Client: The target is a DUF995 domain-containing protein from an unclassified Acidovorax: MLVPLACAAPPETKLTTAQIRAMLGGHHVTDGRHWGHEYRLDGRMERSENGRTRSGRWSVQNNKLCLLLPEVGKVSPVCFDVGRVKGGELQYRDAGSVVYEGTVIKSPSR

The starting minibinder is: QLPRRDRREIRRIYRELRRREPWDDDDYRDLARRLRRVLRRLPPGQAPPGTRAFLASDYPSPRYLERFLERNYGRSLLAQ

Backbone model:
Amino acid sequence: MLVPLACAAPPETKLTTAQIRAMLGGHHVTDGRHWGHEYRLDGRMERSENGRTRSGRWSVQNNKLCLLLPEVGKVSPVCFDVGRVKGGELQYRDAGSVVYEGTVIKSPSR
Amino acid sequence: QLPRRDRREIRRIYRELRRREPWDDDDYRDLARRLRRVLRRLPPGQAPPGTRAFLASDYPSPRYLERFLERNYGRSLLAQ
């Protein structure tokens, strides 16, 4: 059994389908500065960036978060591996490379 | 393979990413926008792996941009 050491690229714990649903459903994920995703329990999502809100859909299957984003194309979703690193941040990876990095927060009250 | 214009732009983007200076958010946004323009000019069958994931994010991490370029274009092209 290998115990990860602290280094420039710390290891992540890959999340399963059930864990991703539990972590994201009804919550927001944001980097606190540039982007935010709201993941609604009915499979809708809202993306905000630069003051613009865009709609999409999310689903989880085969241990991947899949986003159907009309502005990227209607053909098929973009799917990511989801990992959690020390400190509690989530990383969405495409072919091993981090595309999104953020923290889960509860939906804002109102 | 890539047109000369596109190879030069990719090298310029990579060089700017490799500079170790503080960048504000607009600088990263500009680099990402420039790379999107190159990627959108490619024929559908020639887009490198990860292009759709890249196009999904308006603010990909600086490490992602760097690794995307290195993975898809190699150090020899990027060093020229």

Nothing here is measured; every structure and every effect on binding is a model's prediction.

The first edit is G50V, in a binder loop where glycine grazes target D94. Should this variant be considered a downgrade?

Consultant: Yes, a predicted downgrade, with no reliable bound pose. The loop may need glycine's flexibility or lack room for a branched side chain.

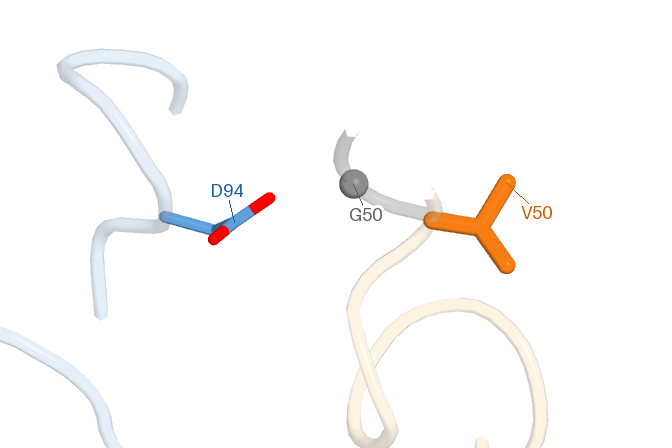
G50V overlaid on the earlier pose near target D94, with the old side chain gray, the new one orange and target residues blue. Here and below, any dashes link polar atoms that lie close in one sampled model; the text goes by what most predictions agree on, which may be fewer bonds.

Client: In helix 3, the backbone of A56 hydrogen-bonds to target R47 and Y100. Is binding preserved, improved or reduced following A56R?

Consultant: Reduced, the model predicts, and the placement becomes uncertain. Backbone bonds require a close approach, which a long arginine probably obstructs.

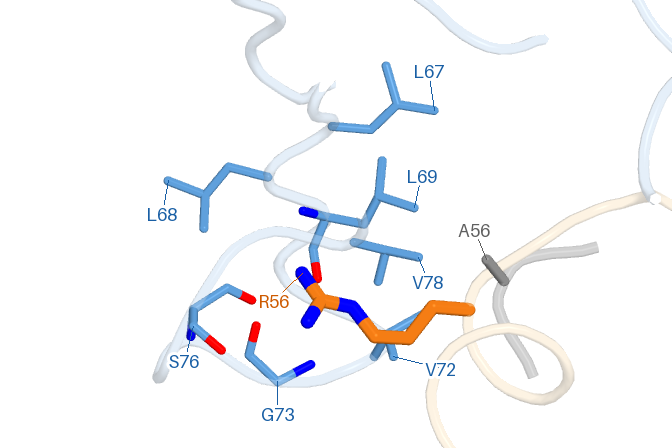
A56R overlaid on the earlier pose near target L69, V72, S76 and V78.

Client: R52, in the same helix, hydrogen-bonds to the backbone of target S76 and P77 and rests against V78. Would R52V make the complex more or less stable?

Consultant: Less stable, as modelled, with no convincing pose. Valine is short and has no side-chain donor, so it presumably cannot replace those bonds.

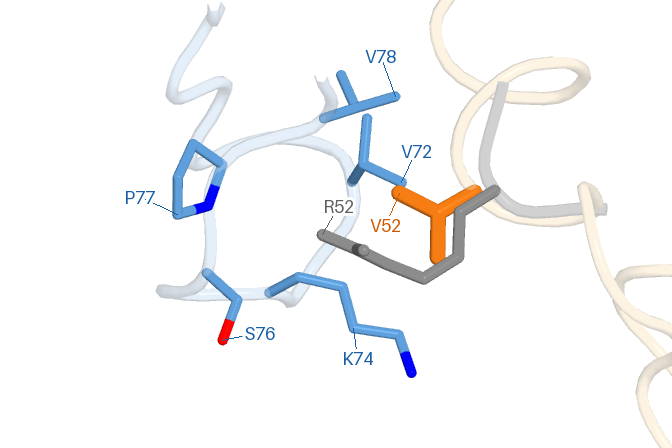
R52V beside target S76, P77 and V78.

Client: Loop residue P60 only brushes target V99. Is binding lost with P60L?

Consultant: No, it is predicted to be preserved, and the incumbent, our best design so far, stays. Leucine also just brushes V99. Gains elsewhere, such as binder Y59 against target W35, may offset losses such as binder R29's bond to target N50.

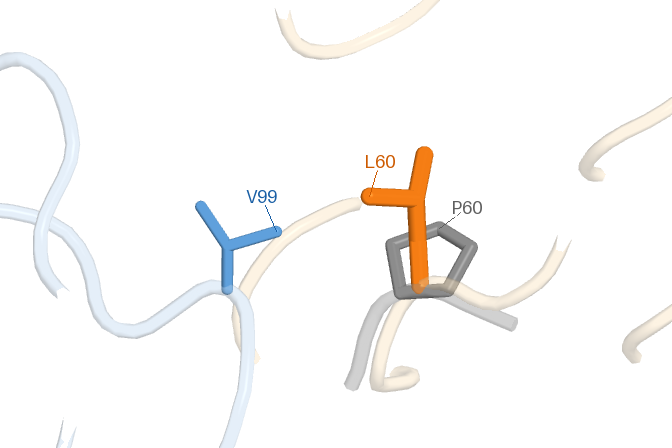
P60L beside target V99.

Client: Is R52E, replacing the arginine that bonds to the target backbone at S76 and P77, a downgrade from the incumbent?

Consultant: Yes, a computed downgrade, without a dependable pose. Glutamate reverses the charge and cannot donate hydrogen bonds to backbone carbonyls, which likely explains it.

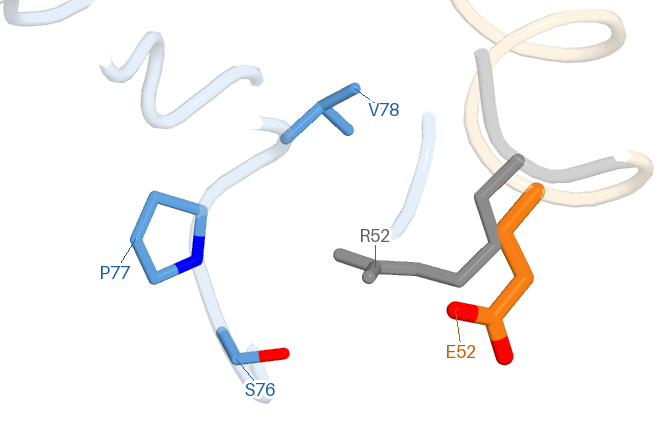
R52E overlaid on the earlier pose near target S76, P77 and V78.

Client: Loop residue S61 lightly touches target V98 and V99. What does S61T do to binding?

Consultant: Binding is expected to be preserved, so the incumbent stands. Threonine hydrogen-bonds to the backbone of target V98, but binder R52 loses its bond to target P77, perhaps an even trade.

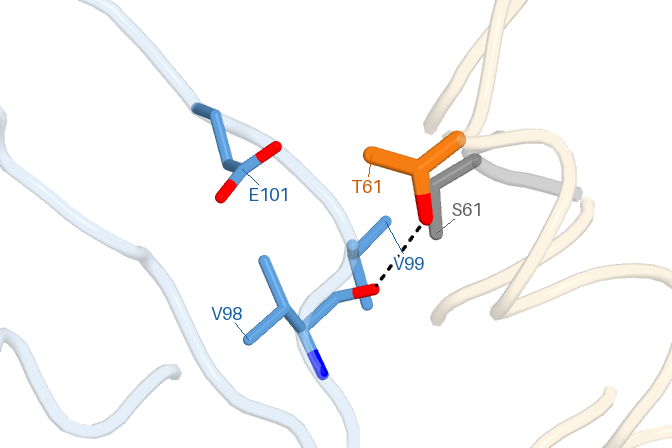
S61T beside target V98, V99 and E101.

Client: R63, in helix 4, has no lasting target contact. With R63W, is the complex more or less stable?

Consultant: Less stable, by prediction, and no clear pose emerges. The contacts don't explain this, though a large, greasy ring may disturb the binder's own surface.

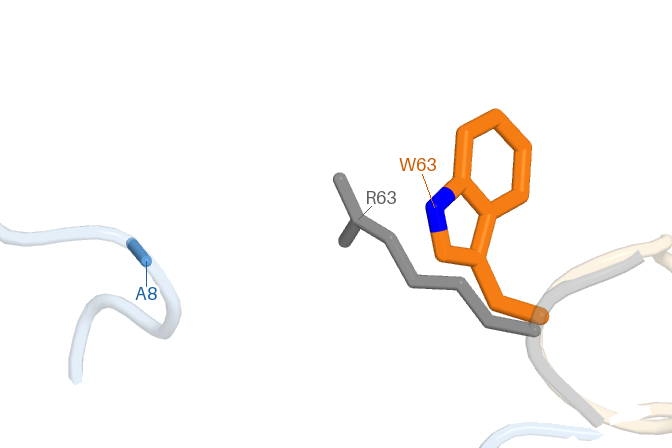
R63W overlaid on the earlier pose near target A8.

Client: Is binding lost when R52I puts isoleucine where arginine meets target S76, P77 and V78?

Consultant: Yes, predicted binding declines, and the model cannot place the binder with confidence. As with valine, hydrophobic bulk seems a poor substitute for a long, charged donor.

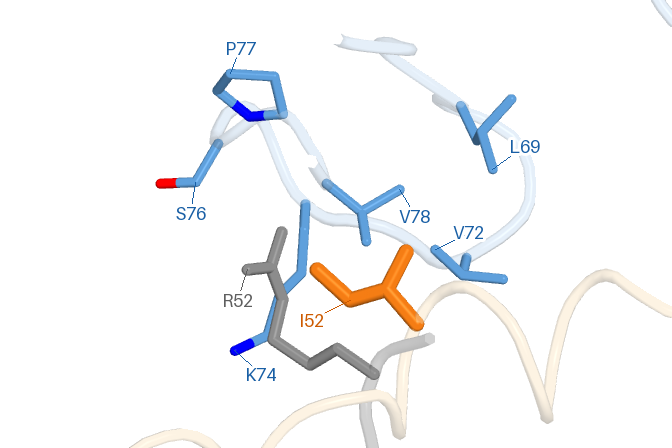
R52I beside target V72, S76, P77 and V78.

Client: And R52K, at that same contact with target S76, P77 and V78: is it a downgrade?

Consultant: No, essentially a lateral move in the predictions, and arginine stays. Lysine lies against target V72 and V78 and hydrogen-bonds to S76, while binder Y59 gains a bond to target N50. Together, the variants at 52 suggest a need for a long stem with a positive, hydrogen-bonding tip.

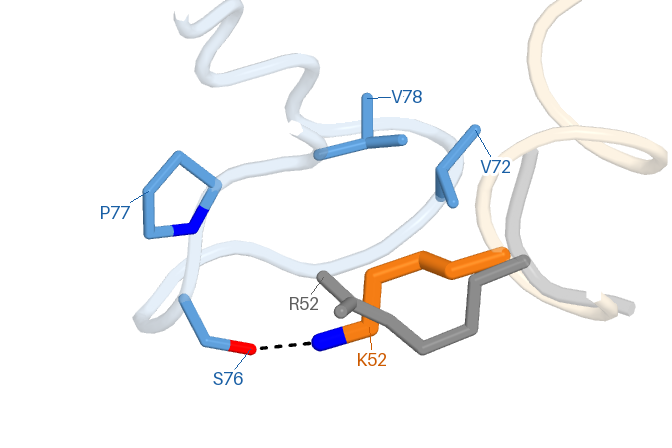
R52K beside target V72, S76, P77 and V78.

Client: Loop residue E21 makes no consistent contact with the target. How does binding fare following E21R?

Consultant: It is predicted to improve, and this variant becomes the incumbent. R21 makes no consistent contact either. Binder R52 and L55 now pack against target V72, while binder D25 leaves target H34 and binder Y64 leaves target V98. The effect looks indirect, possibly a shift in how the binder sits.

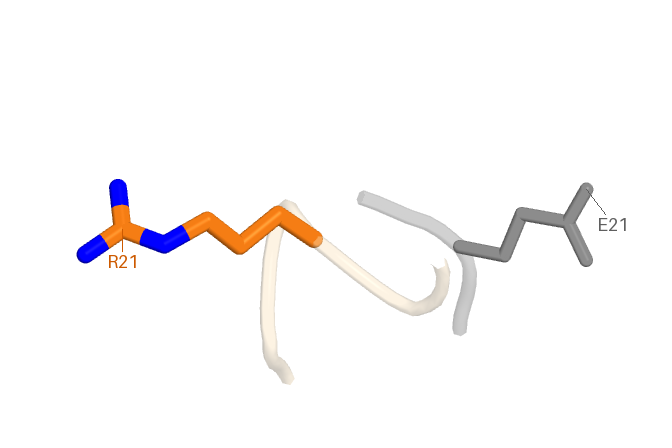
E21R with the old binder overlaid on the new pose, and no target residue close enough to draw.

Client: Loop residue D58 forms a salt bridge with target R54 and presses against the like-charged E49. Would D58K give a more or less stable complex?

Consultant: A less stable one, the model suggests, with no trustworthy pose. Lysine might suit target E49, but it gives up the salt bridge and brings positive charge near target R47 and R54, which probably matters more.

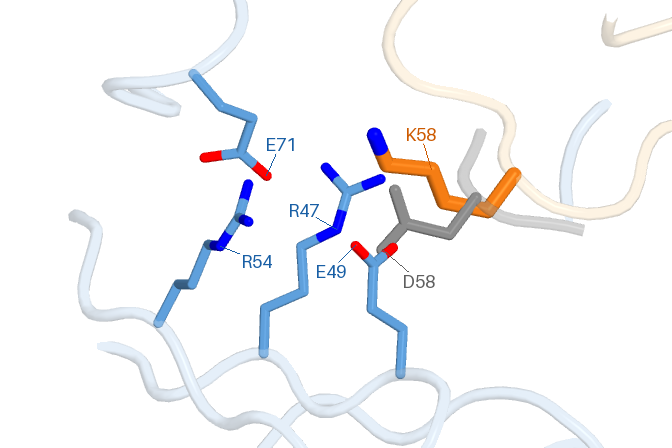
D58K beside target R47, E49, R54 and E71.

Client: A56N changes the alanine whose backbone bonds to target R47 and Y100. Is binding lost?

Consultant: Yes, predicted binding declines sharply, leaving no credible pose. With both arginine and asparagine faring poorly, this spot appears too tight for a larger polar side chain.

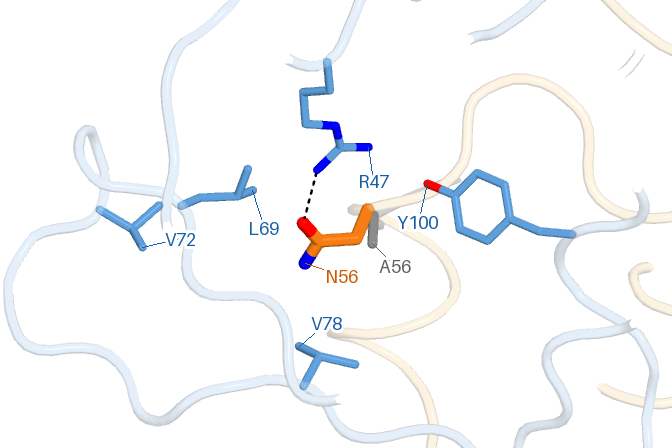
A56N beside target R47, L69, V72, V78 and Y100.

Client: Loop residue Y59 lies against target H34 and E49. Should we count Y59F as a downgrade?

Consultant: Yes, a modelled downgrade. Phenylalanine keeps target H34 but loses E49, and added contacts from binder D25 and A56 don't compensate. The hydroxyl seems useful in these polar surroundings.

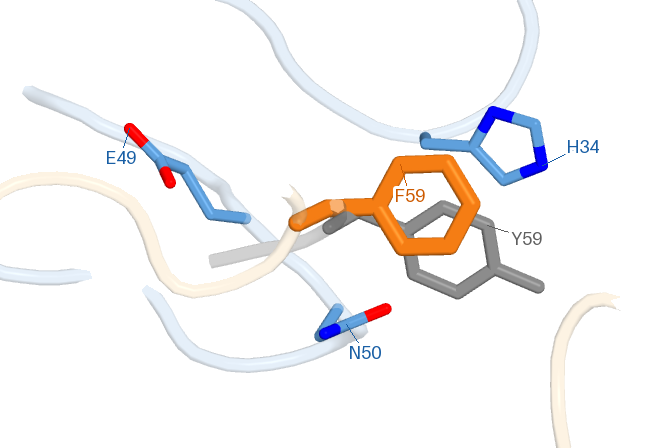
Y59F beside target H34, E49 and N50.

Client: P3, in a loop near the binder's N-terminus, has no regular target contact. Does P3S preserve, improve or reduce binding?

Consultant: It reduces predicted binding. Serine makes no regular contact either, so the interface offers no explanation.

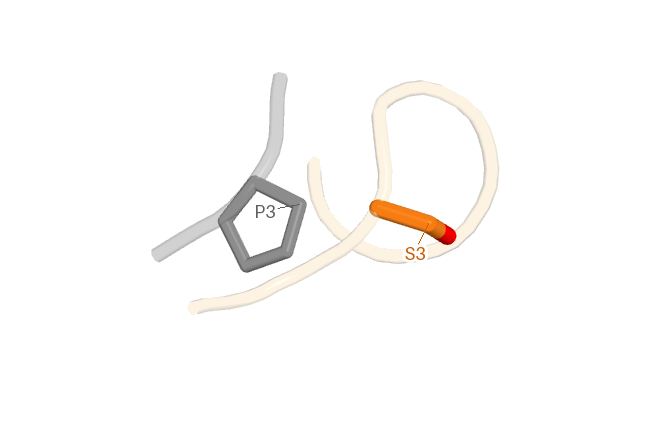
P3S, with no target residue close enough to draw.

Client: Loop residue S57 now only skims target V99 and Y100. If S57I went in, would the complex be more or less stable?

Consultant: Less stable, as computed. Isoleucine does pack against both, but the hydrogen bonds from binder A56 to target Y100 and binder R29 to target N50 disappear. The extra bulk may nudge its neighbors out of position.

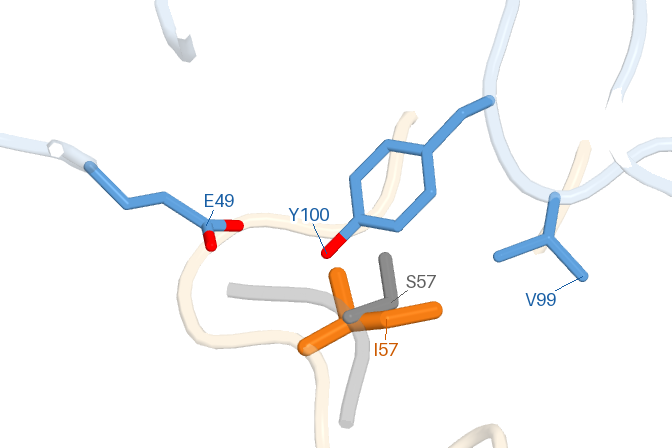
S57I beside target E49, V99 and Y100.

Client: R71, in helix 4, is in light contact with target D94, A95 and S97. Is binding lost with R71Y?

Consultant: Yes, a steep decline is predicted, and the pose becomes unreliable. Arginine's flexible reach and positive charge near target D94 may matter more than its light touch implies.

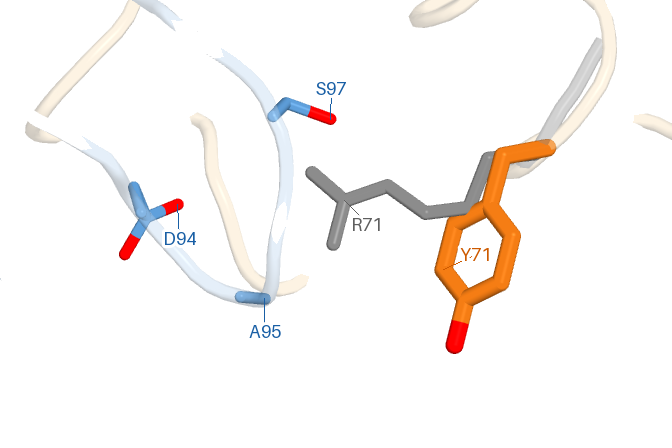
R71Y overlaid on the earlier pose near target D94, A95 and S97.

Client: R67, also in helix 4, holds no stable contact with the target. Is R67E a downgrade?

Consultant: No, a large predicted upgrade, and the new incumbent, with E21R retained. E67 hydrogen-bonds to target S97, and binder Y59 takes over from binder R29 in bonding to target N50. Besides accepting a hydrogen bond, glutamate may steady its helix by sitting between binder R63 and R71.

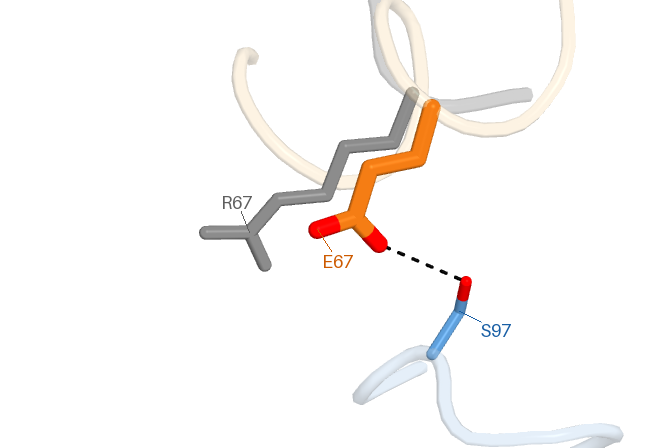
R67E beside target S97.

Client: In this incumbent, R71 hydrogen-bonds to target S97. Is binding preserved, improved or reduced following R71N?

Consultant: Greatly reduced, in the prediction. Asparagine keeps that bond, but despite some new contacts elsewhere, binder A56 loses its bond to target Y100 and binder D58 its salt bridge with target R47. As with tyrosine, the missing charge or reach may be responsible.

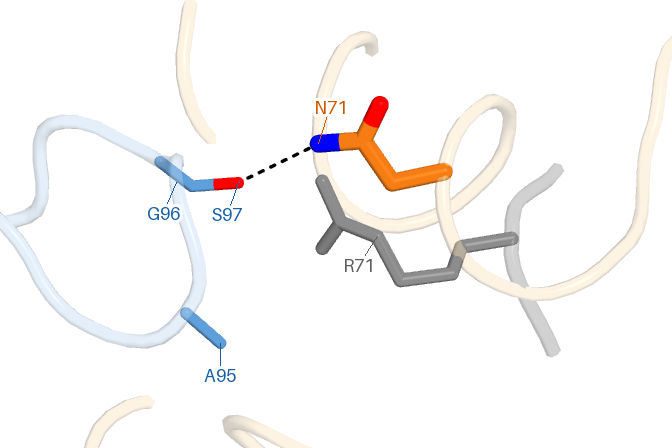
R71N beside target A95, G96 and S97.

Client: L77, in helix 5, has no persistent target contact. Would L77F leave the complex more or less stable?

Consultant: More stable, the model predicts, so this variant becomes the incumbent. F77 also makes no persistent contact. Binder R29 regains target N50, and binder A53 and R71 pack against target F80 and A95 respectively, though binder Y59 leaves target E49. The ring may act through the binder's own packing, but the contacts don't establish that.

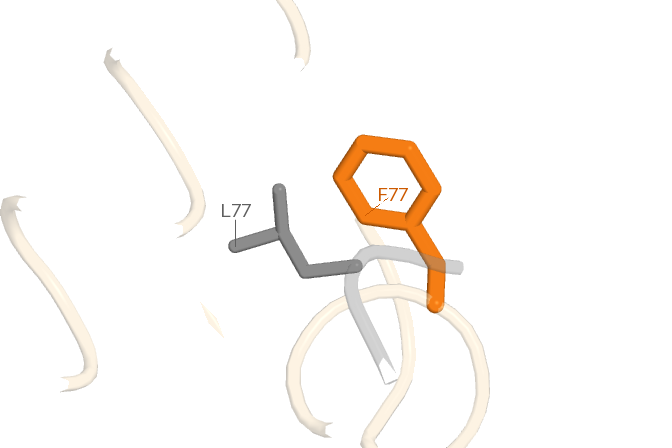
L77F, with no target residue close enough to draw.

Client: Which design is best overall, and what does this target want?

Consultant: The best is E21R/R67E/L77F, predicted to bind far better than the start, with a confidently modelled interface: QLPRRDRREIRRIYRELRRRRPWDDDDYRDLARRLRRVLRRLPPGQAPPGTRAFLASDYPSPRYLEEFLERNYGRSFLAQ

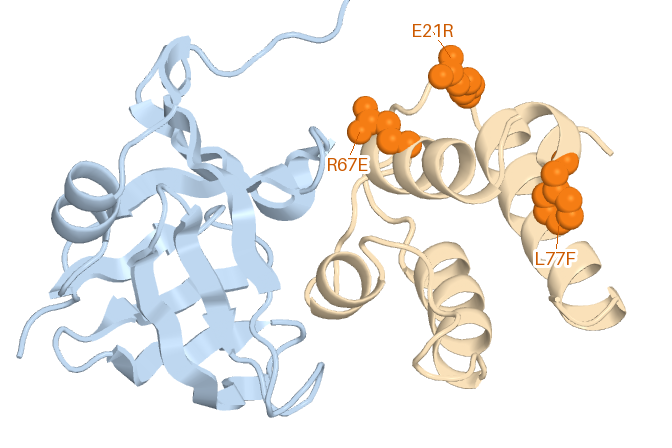
The whole final complex, with the target pale blue, the binder pale orange and the side chains that differ from the start as orange spheres.

The predictions favor a close fit along binder helix 3. Position 52 needs arginine or lysine, lying across target V72 and V78 and bonding near S76 and P77. Alanine suits position 56, whose backbone meets target R47 and Y100. Binder A53 and L55 add packing against target F80 and V72 respectively.

In the following loop, they favor a small serine at 57, aspartate at 58 facing target R54, and tyrosine at 59 against target H34 and N50. Positions 60 and 61 tolerate the edits tried. In helix 4, Y64 rests on target S97 and V99, while glutamate at 67 and arginine at 71 both bond to S97. Nearer the N-terminus, binder D26 pairs with target R33 and binder R29 with target N50.

They disfavor added bulk at binder positions 50, 56 and 57, hydrophobic or acidic residues at 52, lysine at 58, loss of the hydroxyl at 59, and tyrosine or asparagine at 71. Positions without steady target contact matter too: the predictions favor keeping P3 and R63, with arginine at 21 and phenylalanine at 77.